User: The target is the sporulation initiation inhibitor protein Soj, from Bacillota.

Target sequence: MCRVIAVANQKGGVSKTTTSINLGVALVRLGKRVALVDADPQGHLTLGLGFPKKIRVSLKNMMENIIMGMEFDPMEAVLRHKEGIDVIPSNKMLTGTDLSLITVENREKVLKEYLELLEDNYDYIIIDCMPSLGMLTINALSAADSVLIPVQPQYYAADGLVELLSVVKGIKQRFNPGLEIEGILFTMDSSRYNNSKRNKQAVKMAYGKEMRIFEKSIPRSEAIAETASEGVSIFAYDSRSKGAKSYAELAEEVLNHA

Starting binder: MKKEEAKKIFYKLFLSFFQGDKDLALFYADFLAENSFRRMKNHPDLSREELEEELRDFLKDNGFPDELIEEIIDLWKEVYDKYKEDQ

Predicted structure:
Amino acid sequence: MCRVIAVANQKGGVSKTTTSINLGVALVRLGKRVALVDADPQGHLTLGLGFPKKIRVSLKNMMENIIMGMEFDPMEAVLRHKEGIDVIPSNKMLTGTDLSLITVENREKVLKEYLELLEDNYDYIIIDCMPSLGMLTINALSAADSVLIPVQPQYYAADGLVELLSVVKGIKQRFNPGLEIEGILFTMDSSRYNNSKRNKQAVKMAYGKEMRIFEKSIPRSEAIAETASEGVSIFAYDSRSKGAKSYAELAEEVLNHA
Amino acid sequence: MKKEEAKKIFYKLFLSFFQGDKDLALFYADFLAENSFRRMKNHPDLSREELEEELRDFLKDNGFPDELIEEIIDLWKEVYDKYKEDQ
């Protein structure tokens, strides 16, 4: 049984790509088969795992094959990372997919149809969802079983979630009735700042009755910040770090919820 | 003006733009009406022109075509003006 999790943050937020990578690898380390989907035209997930900026076959090509009704190998775009996780990459060409979708029947379901061709290969598919209202974001949320929302515990964090949660509600209402909130995950957390504790409490007061807020937060970490330049997860970069421990614990929470 | 009236106004535009796709038109209309009323309510100190520019920038950042953006803005101005009359 394959579970599809979209990772999405508020506009101007941080940590979605870091969370996608490190949660995905944490699940692989627990014996799960995982694919990461880079649904962001900037390609930050693809680049953050050390894959080249220019890739011949990407998510765009797979979605185009669905749109055109072509017979194809759904694994053709899949790249294998040395840590045992699979990646469906992105690049700038994905920007044009929004325009291609405007005239397509069932345009919100294209990514879902593609991912259904992969579901027997994976226990988890994690979609790194770009922070927009475009058709790619609608496709990602329409394909997902749940949304995981990383939030930096800043003063405006509770207010910054309103727009994203409105999008999630609209998707649930119109396209994906089964869509749930996996949880709010505090990221870049620091116990040394009194404001962080207050800001986390404000989010808990605003949303804690409606959705799960993960018990484990991800600490602010220079080690996590350095992983993208090395093209690896926090586990390969520094397996003994607080960051690696926190993502391992997050993966256990995700597993127990499934 | 009430939020549900605004939804109907935006819905007609999006239904035409999306060639009769009701669910997609409703999704965008609902979002725009909800977001517009939230912004107008929470930012009474911002001018119509400031809120208009904010909405234009938001739509541009989300990949809306320029012609559709200007149609949305024209309708939004009517929504804003009627909202302020009721306040």

All structures and binding effects here are computed predictions, not measurements.

Would the G63Y mutant outcompete the starting binder?

Model: Plausibly not; they look evenly matched in the predictions. The binder's loop residue G63 has no steady target contact, and tyrosine only grazes Soj's D98 and M130. The starting binder remains the incumbent.

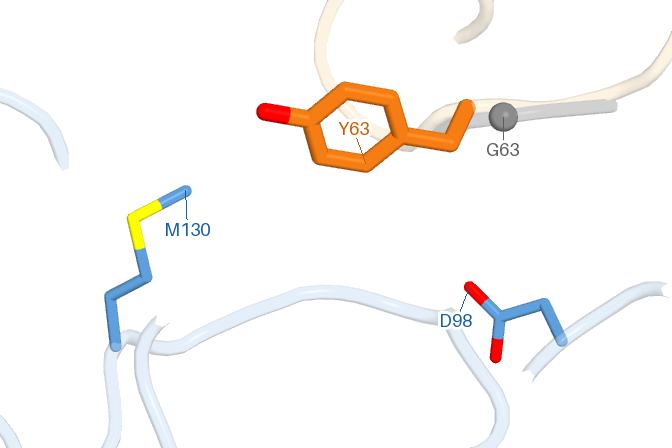
G63Y near Soj's D98 and M130, with the old residue gray, the new one orange and target residues blue. In every panel, a dashed line is a polar contact in that particular model; the text counts only contacts that most of the models share.

User: Does D21M+Y28M tend to improve or spoil binding?

Model: It is predicted to spoil it badly. In the incumbent, loop residue D21 forms a salt bridge with Soj's R107, while Y28 in helix 2 lies against Soj's L133 and I138 and hydrogen-bonds to the L133 backbone. Methionine supplies neither the charge nor the hydroxyl, but the mutant cannot be placed reliably, and neither mutation can be blamed alone.

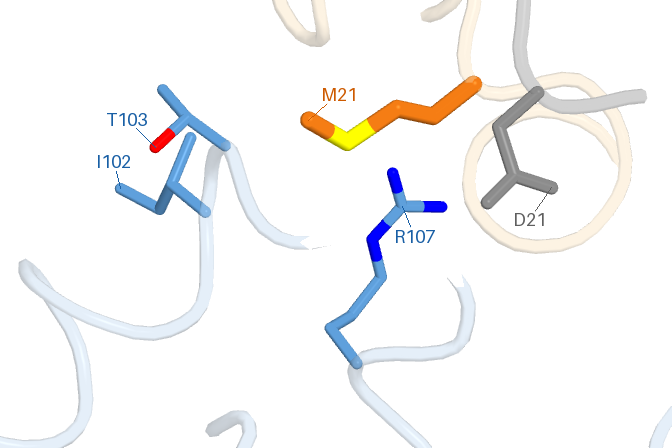
D21M near Soj's I102, T103 and R107.

User: Tell me if D23A compromises binding.

Model: No, predicted binding is intact, and the incumbent stays. D23 in binder helix 2 rests against Soj's F175, whereas alanine just brushes R174 and F175. That packing appears dispensable.

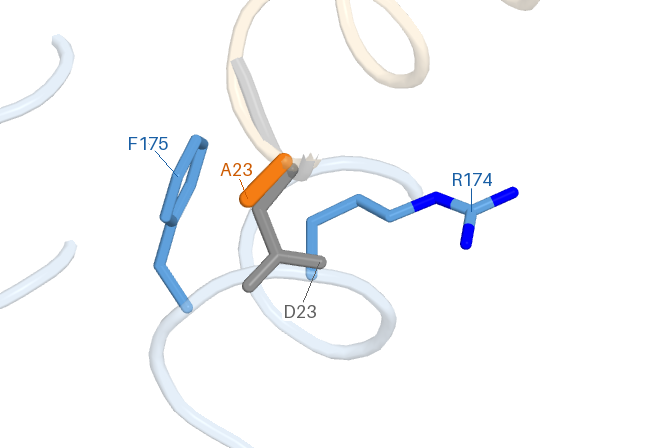
D23A beside Soj's R174 and F175.

User: Is N62Q predicted to strengthen or weaken binding?

Model: Neither; predicted binding stays about the same, so N62 is retained. At this position in binder helix 3, both amides contact Soj's S132 and L133 and hydrogen-bond to the L133 backbone.

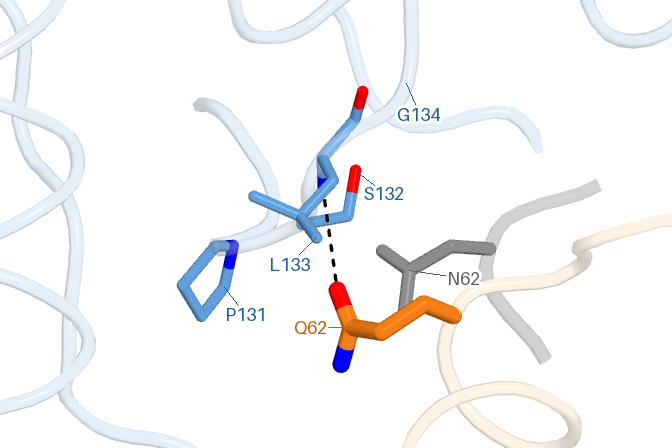
N62Q beside Soj's loop from P131 to G134.

User: If F27N+F31Y went into the binder, would the complex be more or less stable?

Model: Far less stable, by prediction. Both rings project from binder helix 2: F27 nestles among Soj's L133, I138, G170, I171 and F175, and F31 meets its L133, E163, S166 and V167. More polar side chains probably suit this largely hydrophobic surface poorly, though the mutant has no dependable modelled arrangement and the two effects cannot be separated.

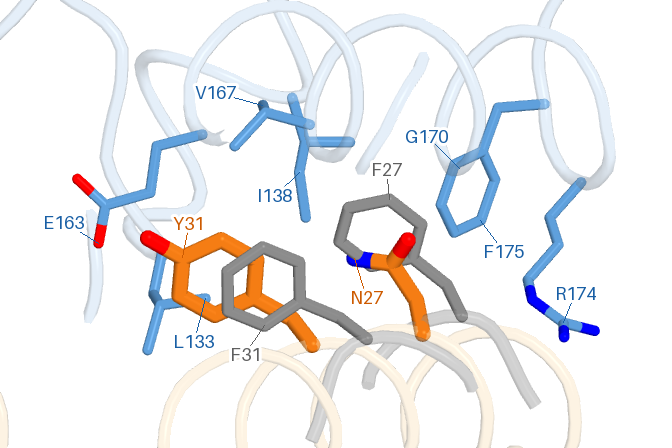
F27N+F31Y among target residues including L133, I138, V167 and F175.

User: Would F17Y+F18Y outcompete the incumbent?

Model: Yes, it is predicted to, and it becomes the incumbent. In binder helix 1, position 17 goes from no steady contact to skimming Soj's I102, while position 18 skims R107 with either ring. Hydroxyls may suit this partly polar edge, but such faint contacts do not explain the gain or show which mutation matters.

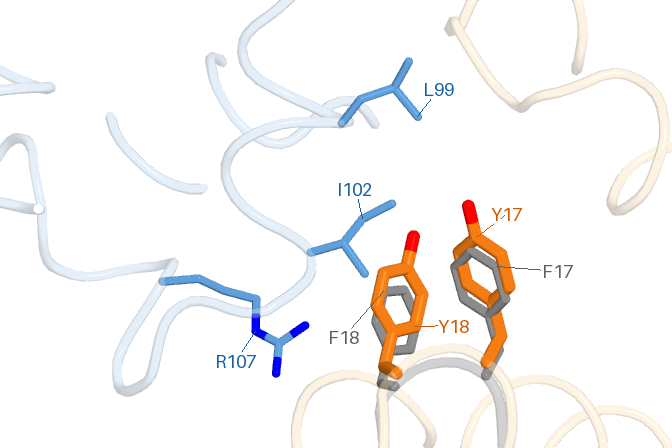
F17Y+F18Y near Soj's L99, I102 and R107.

User: On this background, does G63Y tend to improve or spoil binding?

Model: It seems to do neither in the predictions, so it is not kept. The binder's loop trades glycine's glancing contact with Soj's D98 for tyrosine packing against M130. Meanwhile binder Y28 loses contact with Soj's I138, perhaps offsetting any benefit.

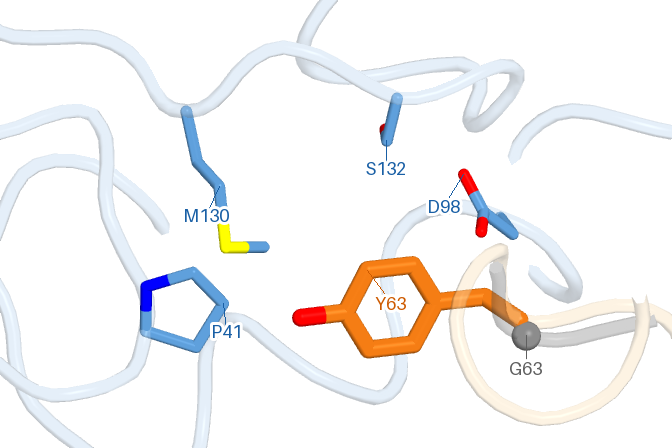
G63Y with Soj's P41, D98, M130 and S132.

User: Tell me if Y17R+F27L compromises binding.

Model: Yes, predicted binding is compromised. Arginine in binder helix 1 gives up the light touch on Soj's I102. Leucine in helix 2 still reaches Soj's I138, G170 and I171 but misses L133 and F175, and binder F31 loses Soj's S166. Leucine may underfill the hydrophobic patch, although either mutation could be responsible.

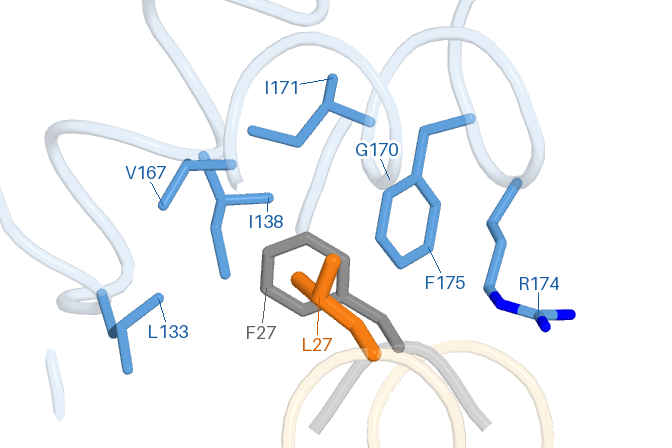
F27L among target residues including L133, I138, I171 and F175.

User: Is N62G predicted to strengthen or weaken binding?

Model: It is predicted to strengthen it, and N62G joins the incumbent. Glycine gives up the hydrogen bond to Soj's L133 backbone and only grazes D98, S132, L133 and G134, while binder F58 gains packing against Soj's S132. Since glutamine is neutral here, removing the side chain may let the end of helix 3 settle in a way neither amide allows.

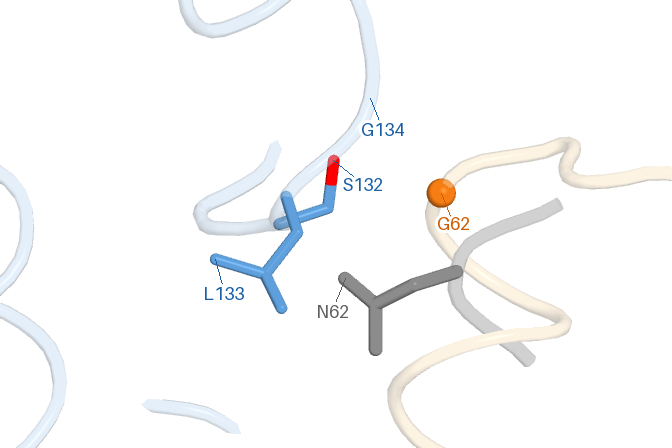
N62G beside Soj's S132, L133 and G134.

User: With D30Y in the binder, would the complex be more or less stable?

Model: Much less stable, as modelled. D30 in binder helix 2 forms a salt bridge with Soj's R174, which tyrosine hardly reaches. Losing that charge pair probably outweighs a new contact between binder P65 and Soj's L99.

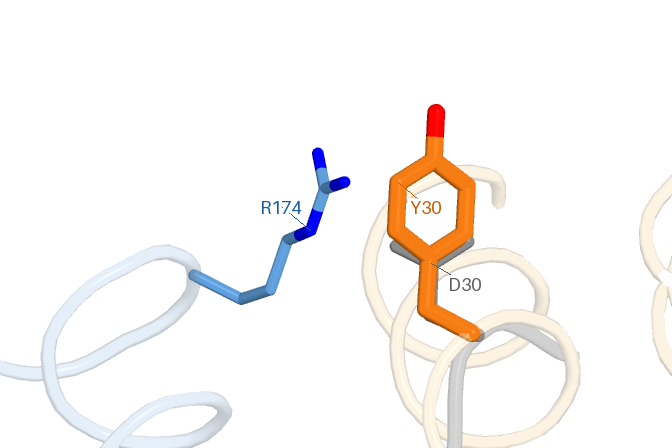
D30Y beside Soj's R174.

User: Would Y28F+D57A outcompete the incumbent?

Model: No, it is expected to lose. Phenylalanine in binder helix 2 preserves packing against Soj's L133 and I138 but cannot hydrogen-bond to the L133 backbone. Position 57 in helix 3 only brushes Soj's K11 either way. Binder D23 and L32 gain contacts with Soj's F175 and L133, respectively, without compensating. The missing hydroxyl is a plausible cause, but no mutant isolates it.

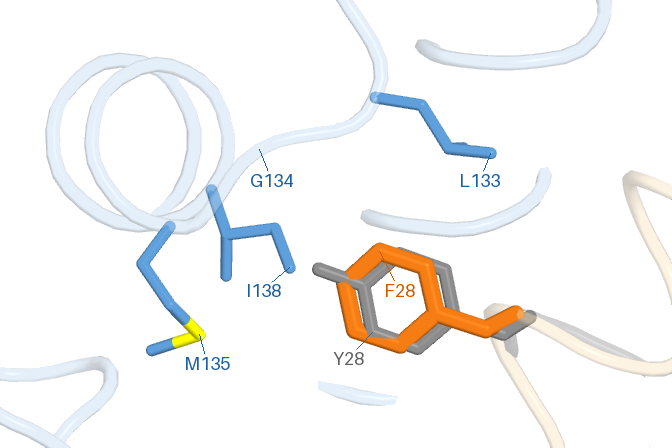
Y28F with Soj's L133, G134, M135 and I138.

User: Does D21Q tend to improve or spoil binding?

Model: It tends to spoil predicted binding. In the binder's loop, D21 packs and forms a salt bridge with Soj's R107, despite lying near the like-charged E108. Glutamine removes that repulsion but offers R107 only a hydrogen bond, apparently a poor exchange.

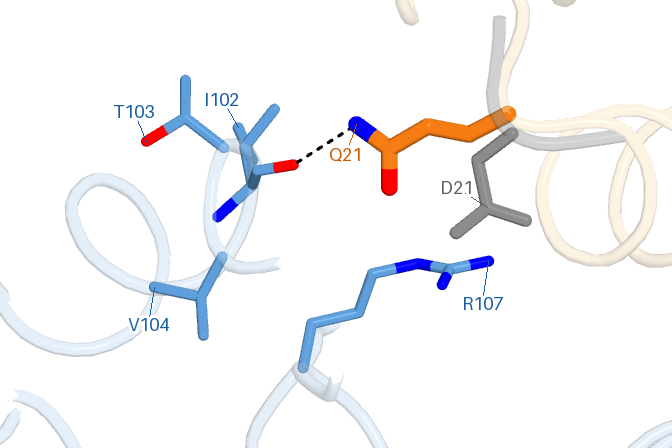
D21Q near Soj's I102, T103, V104 and R107.

User: Tell me if D30G compromises binding.

Model: Yes, computed binding is weaker. Glycine in binder helix 2 loses the salt bridge to Soj's R174 and makes no steady contact, while binder F58 slips off Soj's S132. Glycine may also loosen the helix, but losses with both tyrosine and glycine point to the missing charge.

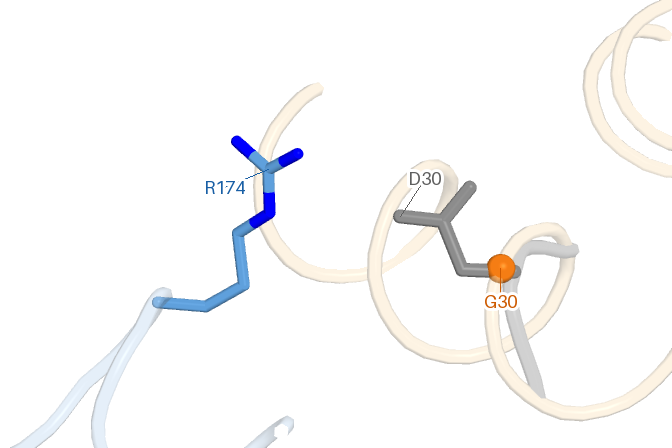
D30G beside Soj's R174.

User: With N62G now present, is G63Y predicted to strengthen or weaken binding?

Model: It is predicted to strengthen it, and this mutant becomes the incumbent. Where glycine merely skims Soj's D98, the loop's tyrosine lies against P41 and T95 and hydrogen-bonds to Q42. Binder Y17 and Y18 also gain hydrogen bonds to Soj's D98, and Y18 adds a backbone hydrogen bond to R107. Because G63Y is neutral alongside N62, the neighboring glycine probably frees the ring to reach this site.

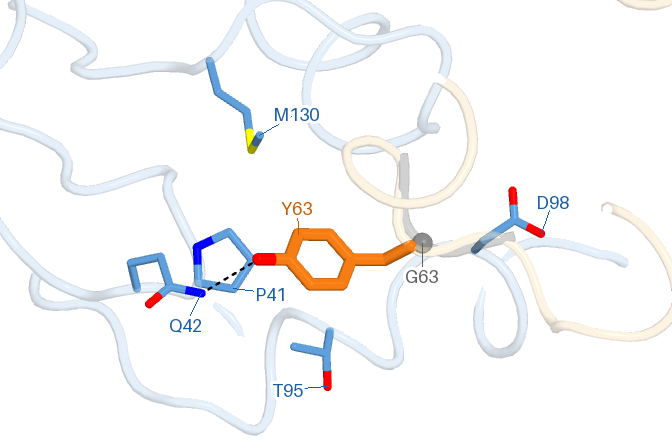
G63Y with Soj's P41, Q42, T95, D98 and M130.

User: Which design is best overall?

Model: F17Y+F18Y+N62G+G63Y, which has a confidently modelled interface and is predicted to bind far better than the start.

Final binder: MKKEEAKKIFYKLFLSYYQGDKDLALFYADFLAENSFRRMKNHPDLSREELEEELRDFLKDGYFPDELIEEIIDLWKEVYDKYKEDQ

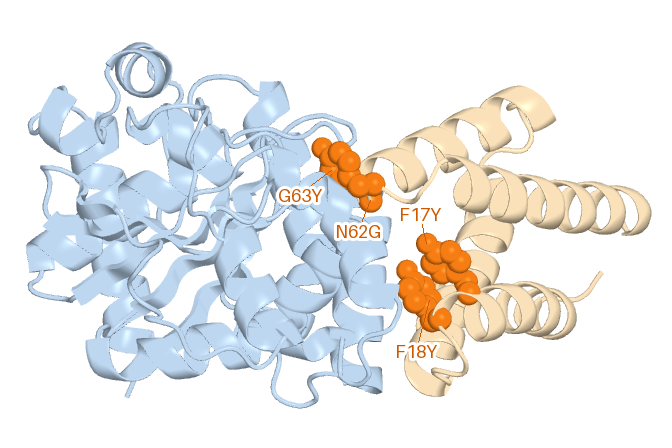
The final complex, with Soj pale blue, the binder pale orange and side chains that differ from the start as orange spheres.

User: What does Soj want from a binder?

Model: The predictions favor an aromatic core on binder helix 2, with F27, Y28 and F31 around Soj's L133 and the Y28 hydroxyl reaching its backbone. They also favor flanking acids, binder D21 and D30, paired with Soj's R107 and R174. At the edges, they prefer the tyrosine pair at binder positions 17 and 18 near Soj's D98, and glycine at 62 together with tyrosine at 63.

They argue against neutralizing either acid. Shrinking the core rings or changing their polarity also looks unfavorable, although that evidence comes entirely from paired mutations.